# Edits to an antibody Fv against a DM13 domain-containing protein

The target was a DM13 domain-containing protein from Bacteroidota.

Target sequence: MKTMITFMLASLLLVSCIRENTATEDLMEMAPENAALKFSGNFMQGPYGNNVNGRAEIYEKNGTYTLAFNDGFTISNGPDLYVYVSKEQQPSQFVSLGKLKSVNGGQIYTFTSSVNFDEYKYAVVHCQQYNHLFSYALLEKL

Starting Fv, numbered sequentially along each chain: VH: EVQLQESGAELMKPGASVKISCKATGYTISDSEIEWIKQRPGHSLEWIGEIIAGFGSAYYNEKVKGKVTFTADASSNTAYMQLSSLTSEDSAVYYCARRHNGDYYWGQGTTLTVSS VL: DIELTQSPATLSVTPGDSVSLSCRASQSVSIYLHWYQQKSHESPRLLIKYATTLQSGIPSRFSGSGSGTDFTLSINSVETEDFGVYFCQQHYSNPHTFGGGTKLDIK

Backbone model:
């Protein structure tokens, strides 16, 4: 009797933990020291994002690029959020940099691809599952 | 060379609405940031907000929320700012400004006068 | 909102003097601080972008320094065409706030 009740409670807790929302801790990641800042822009609200703030920066060091969100980065939560460098605001041609690490705080995404930043002008936060644009930043050359 | 030409001076009654235009030449406003700035006589500059054309996303200073609407029309290469429910506190010079390749370009300003 | 405090409010100098104008931010704005000159009845003119970079076409007597919260615009050997009002603006975070200005007057 007690063992069956304990098993049912554990099962309910596991179901509760399967939610696919992005992490919320305030991250403090920083761009590599002595990397050259090349591009920058503020995040703007997309159709499916709310509470948008922060700045995207592109750094370069020895052929390695880093997309950095500053410590003021915020966005509303959602499922399946990804980070891209994209030709368009609504992404159709893009380089995926992986899942968004958190909806809050400074975070970095490193890549070695040679991206033509005259064409790939946007940092994008996108829900891949539903093709929903949450936020974008126009990457302007410094 | 990039140039921003704003619409001409406006004399308006309280409670009316006005739409100020900012036409770009020498460059396309698509995928560019357009900012709007207010300056009352003898006062400092006040940032109203910005729009990135194309998708049309805008950010408004909280102080002007509900007063101001930004739009952009890529076919005419023109950005717009509409002010509604005008009061005498809306009397000012309004500038549009644009960043391009690290440079900043300003329109000539539009003088708005709101009086009874 | 990030507040920018400019000092002094007014600075009276003789042509040929060298001057420094201060802009202090209420929190770090990194390098995203720009300086403008505005003459009477004119739109602002960009002088310095990103704290230290001289805008194309601006005389080399203008220079900018600083990062984070403390920024300085320097004018080496002021000329008569330099009189007017100087503003700083941060572009680090929205809203992009301006300072209150420093008026540079002829003595």
């Amino acid at each position: 009797m007690k063992t069956m009740i304990t098993f049912m409670l554990a099962s309910l807790l596991l179901v509760s933990c399967i939610r696919e929302n992005t992490a919320t801790e305030d991250l403090m990641e920083m761009a590599p020291e002595n990397a050259a800042l090349k591009f920058s822009g503020n995040f703007m609200q997309g159709p499916y994002g709310n509470n948008v703030n922060g700045r995207a920066e592109i750094y370069e060091k020895n052929g390695t690029y880093t997309l950095a969100f500053n410590d003021g980065f915020t966005i509303s939560n959602g499922p399946d959020l990804y980070v891209y460098v994209s030709k368009e605001q609504q992404p159709s041609q893009f380089v995926s940099l992986g899942k968004l690490k958190s909806v809050n705080g400074g975070q970095i995404y490193t890549f070695t691809s040679s991206v033509n930043f005259d064409e790939y002008k946007y940092a994008v936060v996108h829900c891949q599952q539903y093709n929903h644009l949450f936020s974008y930043a126009l990457l302007e050359k410094l | 060379e990039v140039q921003l030409q704003e619409s001409g001076a406006e004399l308006m009654k309280p409670g009316a609405s006005v739409k100020i235009s900012c036409k770009a030449t020498g460059y396309t406003i698509s995928d560019s940031e357009i900012e709007w700035i207010k300056q009352r006589p003898g006062h400092s500059l006040e940032w109203i907000g910005e729009i990135i054309a194309g998708f049309g996303s805008a950010y408004y200073n909280e102080k002007v929320k509900g007063k101001v609407t930004f739009t952009a029309d890529a076919s005419s290469n023109t950005a717009y700012m509409q002010l509604s429910s005008l009061t005498s506190e809306d009397s000012a010079v309004y500038y549009c400004a644009r960043r391009h390749n690290g440079d900043y370009y300003w329109g000539q300003g539009t003088t708005l006068t709101v009086s009874s | 909102d990030i507040e920018l405090t400019q000092s002094p409010a007014t600075l009276s100098v003789t042509p040929g003097d060298s001057v420094s104008l201060s802009c202090r931010a209420s929190q770090s704005v990194s390098i995203y601080l720009h300086w403008y000159q505005q003459k009477s009845h004119e739109s602002p003119r960009l002088l310095i972008k990103y704290a230290t970079t001289l805008q194309s076409g601006i005389p080399s007597r203008f220079s900018g320094s600083g990062s984070g919260t403390d920024f300085t615009l320097s004018i080496n050997s002021v000329e008569t065409e330099d009189f007017g009002v100087y503003f700083c603006q941060q572009h680090y975070s929205n809203p992009h706030t301006f300072g209150g200005g420093t008026k540079l007057d002829i003595k």

All structures and effects on binding described here were computed predictions, not laboratory measurements.

## 1. Heavy E33Q and light Y32K

Heavy Glu33 lay near the like-charged target Glu140. Light Tyr32 hydrogen-bonded to target Ser40 and Glu57 and rested against both and Arg55. The variant's predicted interaction was far weaker than that of the starting design, which remained the current lead. No reliable pose emerged, but losing the well-connected tyrosine plausibly outweighed any relief of charge repulsion.

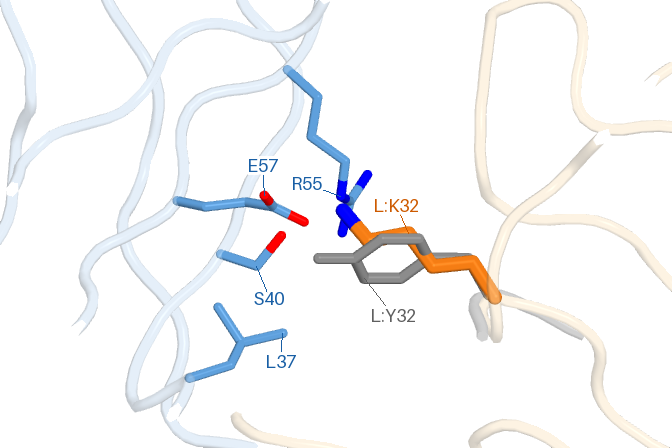
Light Y32K, overlaid on the earlier pose, is shown with target Ser40, Arg55 and Glu57 (old side chain gray, new orange, target blue). Only one of the repeated predictions is pictured each time, with dashes for its possible hydrogen bonds; the text goes by what most predictions agree on, which may be fewer bonds.

## 2. Heavy I34M and light H91N

Heavy Ile34 had no stable target contact, while the backbone of light His91 hydrogen-bonded to target Arg55. The pair was predicted to benefit binding and was carried forward. Met34 also lacked stable contact, but the Asn91 backbone bonded to both target Asn42 and Arg55. Light Tyr92 exchanged a side-chain bond to target Asn70 for a backbone one, and the light Asn94 backbone reached target Asn53. The smaller residue may have let CDR-L3 settle more favorably, although neither edit was tested alone.

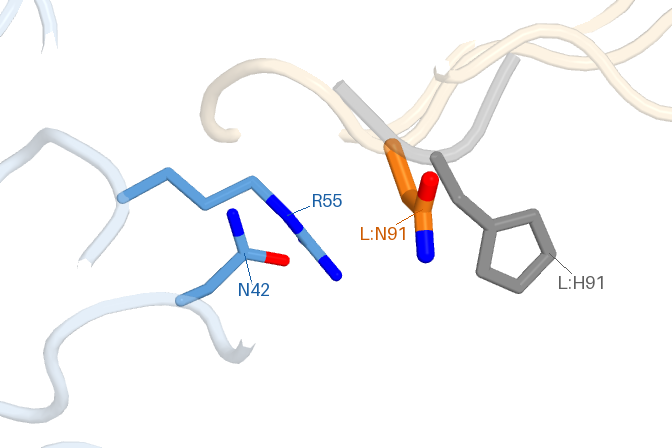
Light H91N is shown with target Asn42 and Arg55.

## 3. Heavy S32H, light I31V and light H96N

Heavy Ser32 grazed target Leu138 and Glu140, light Ile31 grazed target Leu37 and Leu142, and light His96 hydrogen-bonded to target Asn42. Modelling indicated that these edits would compromise binding, and they were dropped. His32 and Val31 each kept one faint contact, while Asn96 lost the hydrogen bond, perhaps because its shorter side chain could not reach.

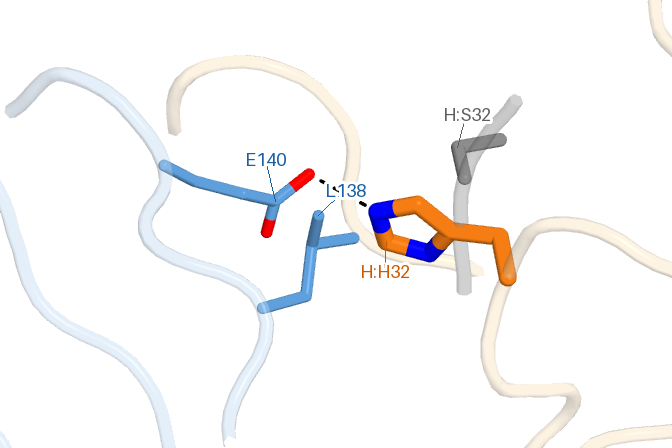
Heavy S32H is shown with target Leu138 and Glu140.

## 4. Light Y50V and light S93T

Light Tyr50 lay against target Leu142, and light Ser93 brushed target Asn42 and Asn53. As a result of the edits, predicted affinity decreased, so the current lead stood. Val50 scarcely reached Leu142, and Thr93 added only a glancing contact with target Asn70. Valine was probably too short to replace the ring's hydrophobic contact.

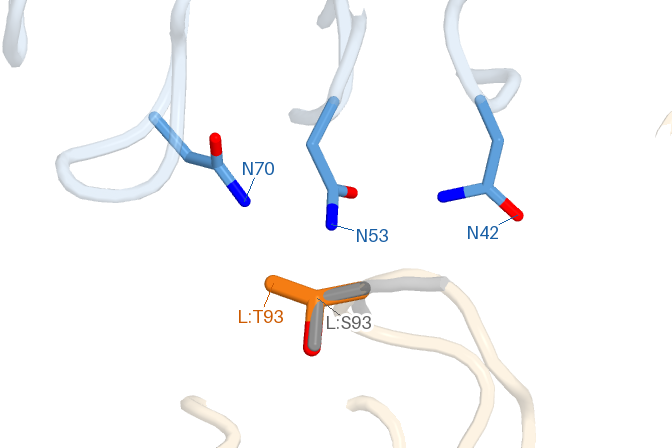
Light S93T is shown with target Asn42, Asn53 and Asn70.

## 5. Heavy E33K and light N91D

In the current lead, heavy Glu33 only skimmed target Leu138, and the light Asn91 backbone bonded to target Asn42 and Arg55. Under these edits, computed affinity went up, and the variant became the current lead. Asp91 kept both bonds and added a salt bridge to Arg55. Lys33 lightly contacted target Asn42 and Glu140, and heavy Asn101 engaged target Lys141. Both edits plausibly improved charge complementarity, but their contributions could not be separated.

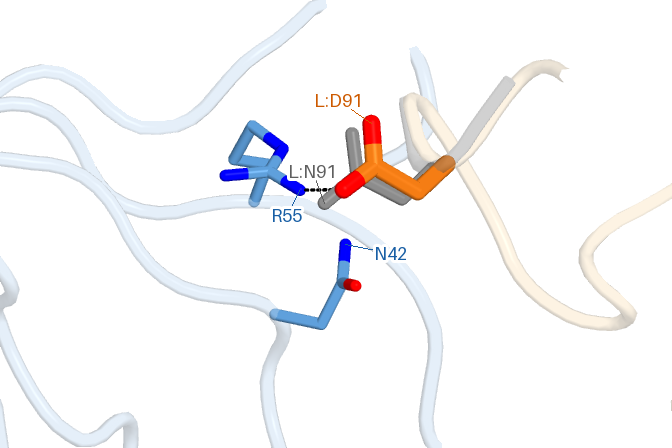
Light N91D is shown with target Asn42 and Arg55.

## 6. Heavy N101V, light I31L and light Y32E

Heavy Asn101 lay against target Lys141 and bonded to its backbone. Light Ile31 grazed target Leu37 and Leu142, and light Tyr32 engaged target Ser40, Arg55 and Glu57. The modelled interaction lost much of its strength, and the edits were discarded. As in variant 1, which also replaced Tyr32, no dependable pose was found. Glutamate removed the ring and may also have been repelled by Glu57.

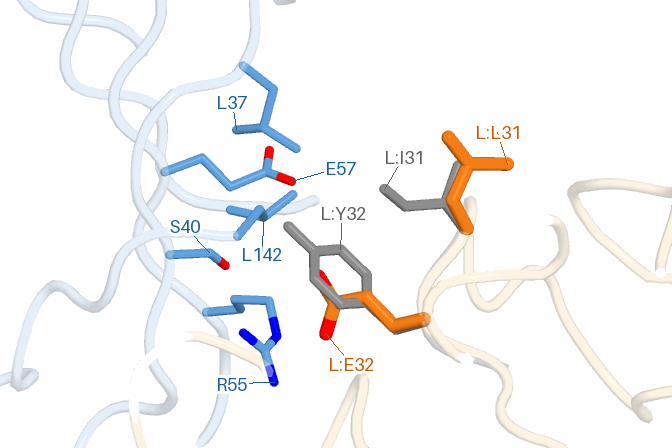
Light Y32E and I31L, overlaid on the earlier pose, are shown with target Leu37, Ser40, Arg55, Glu57 and Leu142.

## 7. Heavy S57L and light Y50F

Heavy Ser57 hydrogen-bonded to the target Gln45 backbone and to target Tyr136, against which it also sat. Light Tyr50 contacted target Leu142. The pair was predicted to be highly detrimental and was not kept. Phe50 preserved its contact, whereas Leu57 lost both bonds and lay against target Gly46 and Pro47 instead. The likelier cause was placing a bulky nonpolar group in a site suited to a small hydroxyl.

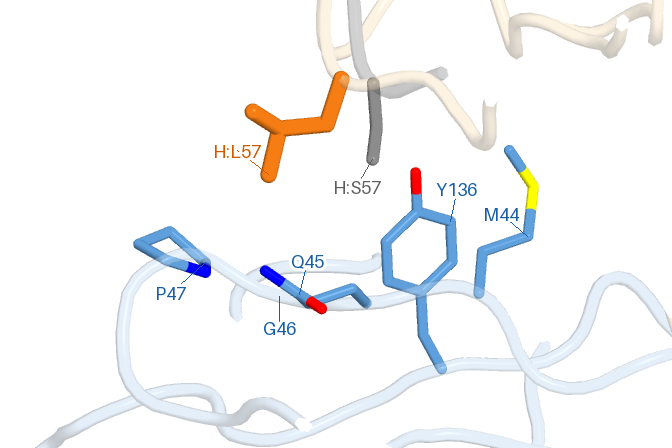
Heavy S57L is shown with target Gln45, Gly46, Pro47 and Tyr136.

## 8. Heavy R99Y and light H96Y

Heavy Arg99 made marginal contact with target Glu140, and light His96 bonded to target Asn42. With both replaced, binding was expected to suffer, and the current lead was retained. Yet Tyr99 rested on Glu140 and bonded to the target Lys141 backbone, while Tyr96 still bonded to Asn42. These contacts did not explain the decline, although removing a positive charge near Glu140 may have contributed.

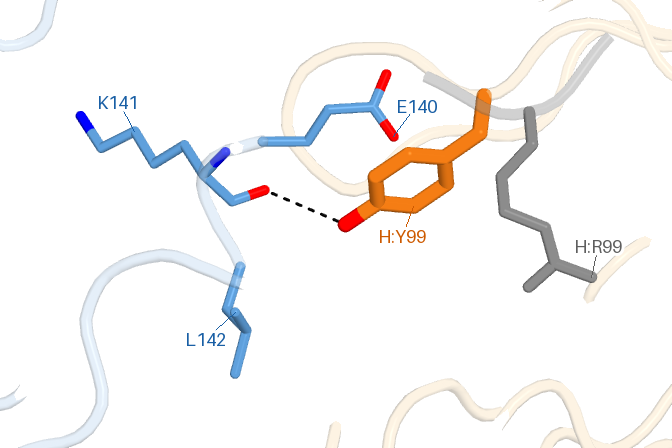
Heavy R99Y is shown with target Glu140, Lys141 and Leu142.

## 9. Heavy I52F, heavy S57G and light D91L

Heavy Ile52 sat against target Met44 and Tyr136, heavy Ser57 bonded to target Gln45 and Tyr136, and light Asp91 formed a salt bridge with target Arg55. Predicted affinity decreased as a result of the edits, and none was adopted. Phe52 traded Met44 for target Tyr122, Gly57 lost both hydrogen bonds, and Leu91 kept its backbone bonds without the salt bridge. Any of these changes could have been responsible.

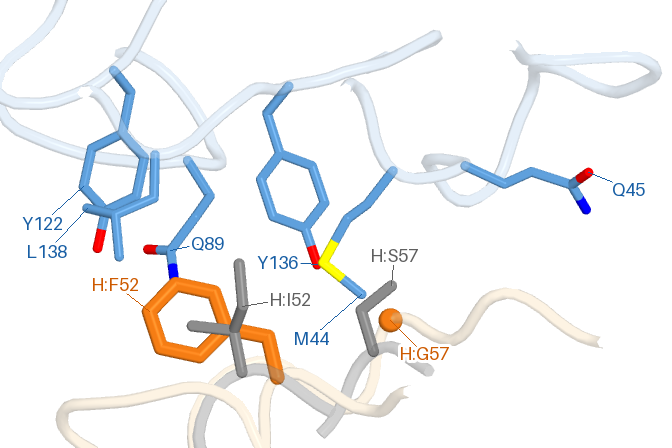
Heavy I52F and S57G are shown with target Met44, Gln45, Tyr122 and Tyr136.

## 10. Heavy Y59R and heavy N101S

Heavy Tyr59 and Asn101 hydrogen-bonded to the backbones of target Val52 and Lys141, respectively. Under these edits, computed affinity went down sharply, leaving the current lead unchanged. Arg59 bonded to the backbones of target Phe43 and Val52, while Ser101 merely brushed target Glu140 and Lys141. Losing the aromatic ring or the hold on Lys141 may have mattered, but the contacts did not account for so large a drop.

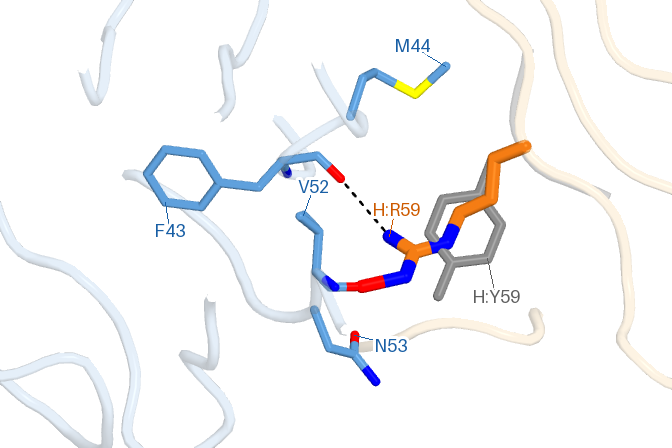
Heavy Y59R is shown with target Phe43, Met44, Val52 and Asn53.

## 11. Heavy F55Y, heavy S57D and light N94S

Heavy Phe55 lay against target Gln89, Leu133 and Tyr136, heavy Ser57 bonded to target Gln45 and Tyr136, and the light Asn94 backbone bonded to target Asn53. The variant's predicted interaction was much weaker than the current lead's, and it was set aside. Tyr55 retained only Gln89, Asp57 lost the Gln45 bond, and Ser94 lost the Asn53 bond. Heavy Asn101 also released target Lys141. Added polarity in CDR-H2 may have been ill suited to this partly hydrophobic patch.

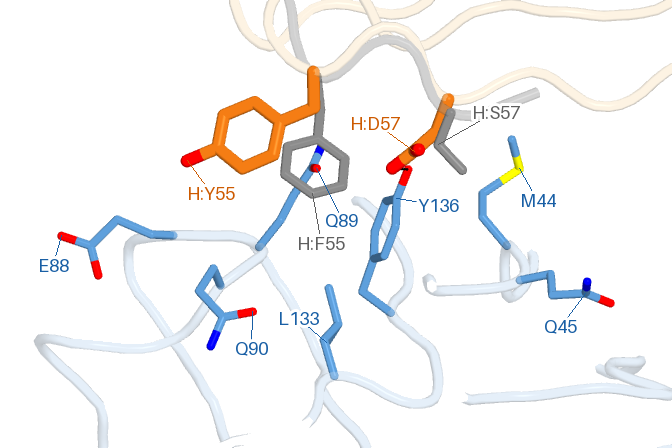
Heavy F55Y and S57D are shown with target Gln45, Gln89, Leu133 and Tyr136.

## 12. Heavy M34I, light D91N and light P95Q

Heavy Met34 and light Pro95 had no persistent target contact. Light Asp91 made backbone bonds to target Asn42 and Arg55 and a salt bridge to the latter. The edits, two of them reversions, were predicted to be beneficial, and the variant became the current lead. Ile34 and Gln95 made no stable contact, and Asn91 kept only the backbone bond to Arg55.

Elsewhere, heavy Lys33 formed a salt bridge with target Glu140 and heavy Asp31 bonded to target Tyr122, although heavy Asn101 and Glu50 loosened from target Lys141 and Met44, respectively. Replacing the proline may have allowed the Fv to reseat, but that edit was not isolated.

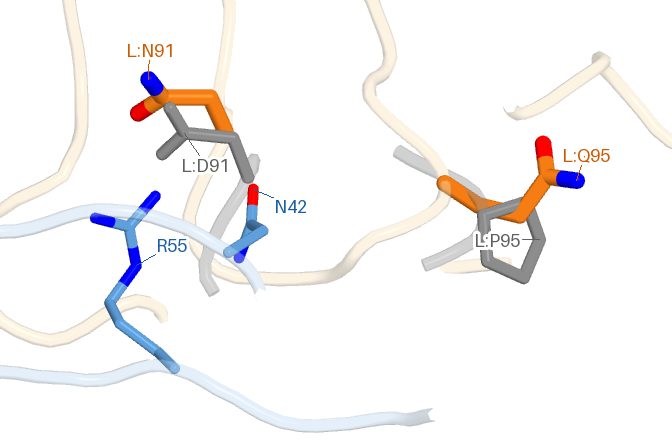
Light D91N and P95Q are shown with target Asn42 and Arg55.

## 13. Heavy D31W, heavy G56N and light Y50Q

Heavy Asp31 bonded to and rested on target Tyr122, heavy Gly56 had no lasting contact, and light Tyr50 lay on target Leu142. Modelling suggested that these edits would severely compromise binding, and they were dropped. Gln50 still contacted Leu142 and Asn56 gained no partner, but Trp31 moved to target Lys121. Heavy Ile52 lost its packing on target Met44 and Tyr136, and heavy Ala53 its bond to target Gln89. The bulky tryptophan or the loss of a flexible glycine may have displaced CDR-H2.

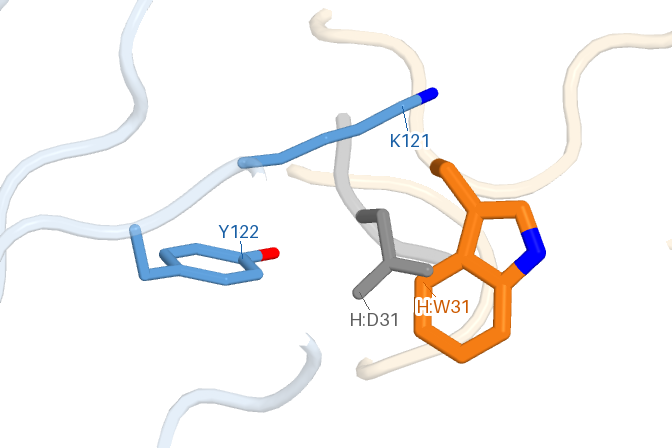
Heavy D31W is shown with target Lys121 and Tyr122.

## 14. Heavy E50W, heavy A53H and heavy Y59W

Heavy Glu50 grazed target Met44, heavy Tyr59 lay against it, and the heavy Ala53 backbone bonded to target Gln89. Predicted affinity decreased greatly as a result of the edits, so the current lead stood. Trp50 settled on Met44, Trp59 hardly reached it, and His53 kept the backbone bond. Heavy Ser57, light Asn94 and light His96 lost bonds to target Gln45, Gly54 and Asn42, respectively, suggesting that the larger side chains crowded the interface.

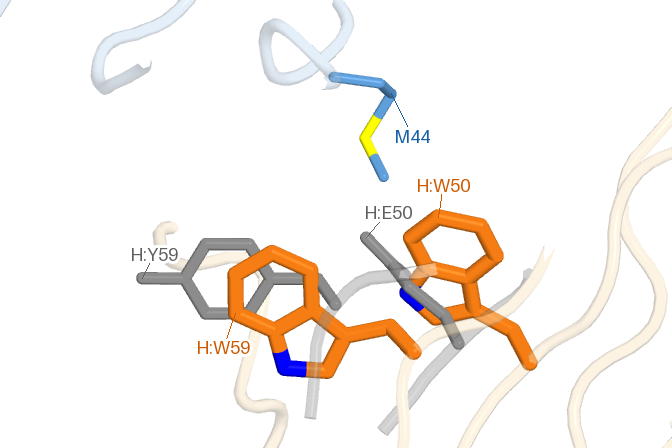
Heavy Y59W and E50W are shown with target Met44.

## 15. Heavy R99P and light Y50F

Heavy Arg99 rested against target Glu140, and light Tyr50 against target Leu142. Under these edits, computed affinity went down, and neither was kept. Both new residues preserved those contacts, although light Tyr92 lost a bond to target Asn70. As in variant 8, a positive charge near Glu140 was removed, and proline may also have constrained CDR-H3.

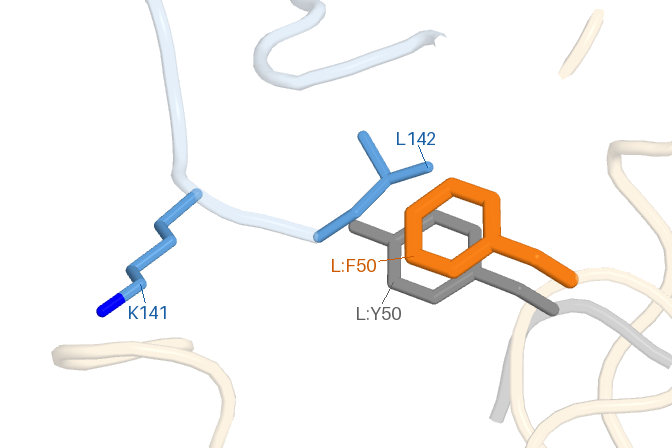
Light Y50F is shown with target Lys141 and Leu142.

## Final design and target preferences

Variant 12 was the best overall, with a confidently modelled interface and far better predicted binding than the starting design. Its net edits were heavy E33K, light H91N and light P95Q.

Final sequence: VH: EVQLQESGAELMKPGASVKISCKATGYTISDSKIEWIKQRPGHSLEWIGEIIAGFGSAYYNEKVKGKVTFTADASSNTAYMQLSSLTSEDSAVYYCARRHNGDYYWGQGTTLTVSS VL: DIELTQSPATLSVTPGDSVSLSCRASQSVSIYLHWYQQKSHESPRLLIKYATTLQSGIPSRFSGSGSGTDFTLSINSVETEDFGVYFCQQNYSNQHTFGGGTKLDIK

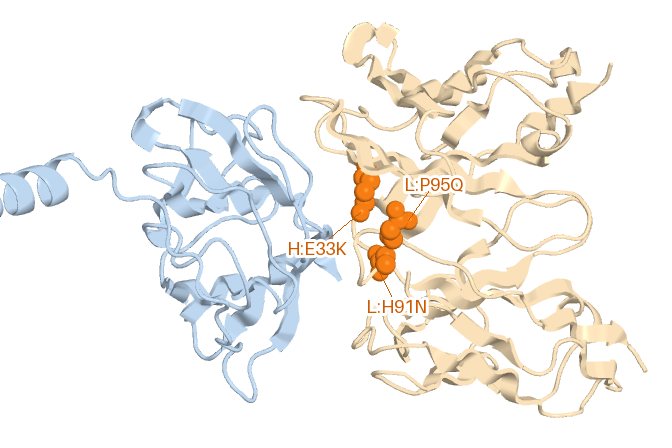
The final complex is shown with the target pale blue, the binder pale orange and side chains that differ from the start as orange spheres.

Because edits always came in groups, preferences at single positions remain inferences. In the heavy chain, the predictions favored hydrophobic Ile52 and Phe55 and aromatic Tyr59 over the patch formed by target Met44, Pro47, Leu133 and Tyr136, with the small hydroxyl of Ser57 bonding to target Gln45 and Tyr136. They also favored positive side chains at heavy 33 and 99 near target Glu140, and heavy Asp31 as a partner for target Tyr122.

In the light chain, they favored Tyr32 across target Ser40, Arg55 and Glu57, and Tyr50 on target Leu142. A polar CDR-L3, with Asn91, Tyr92, Asn94 and His96, supplied hydrogen bonds around target Asn42, Arg55 and Asn70, and a salt bridge from light 91 was dispensable.

The predictions disfavored variants that put a charge at light 32, replaced heavy Ser57 or Arg99, shortened light Tyr50 or His96, or added bulky rings near target Met44 and Tyr122.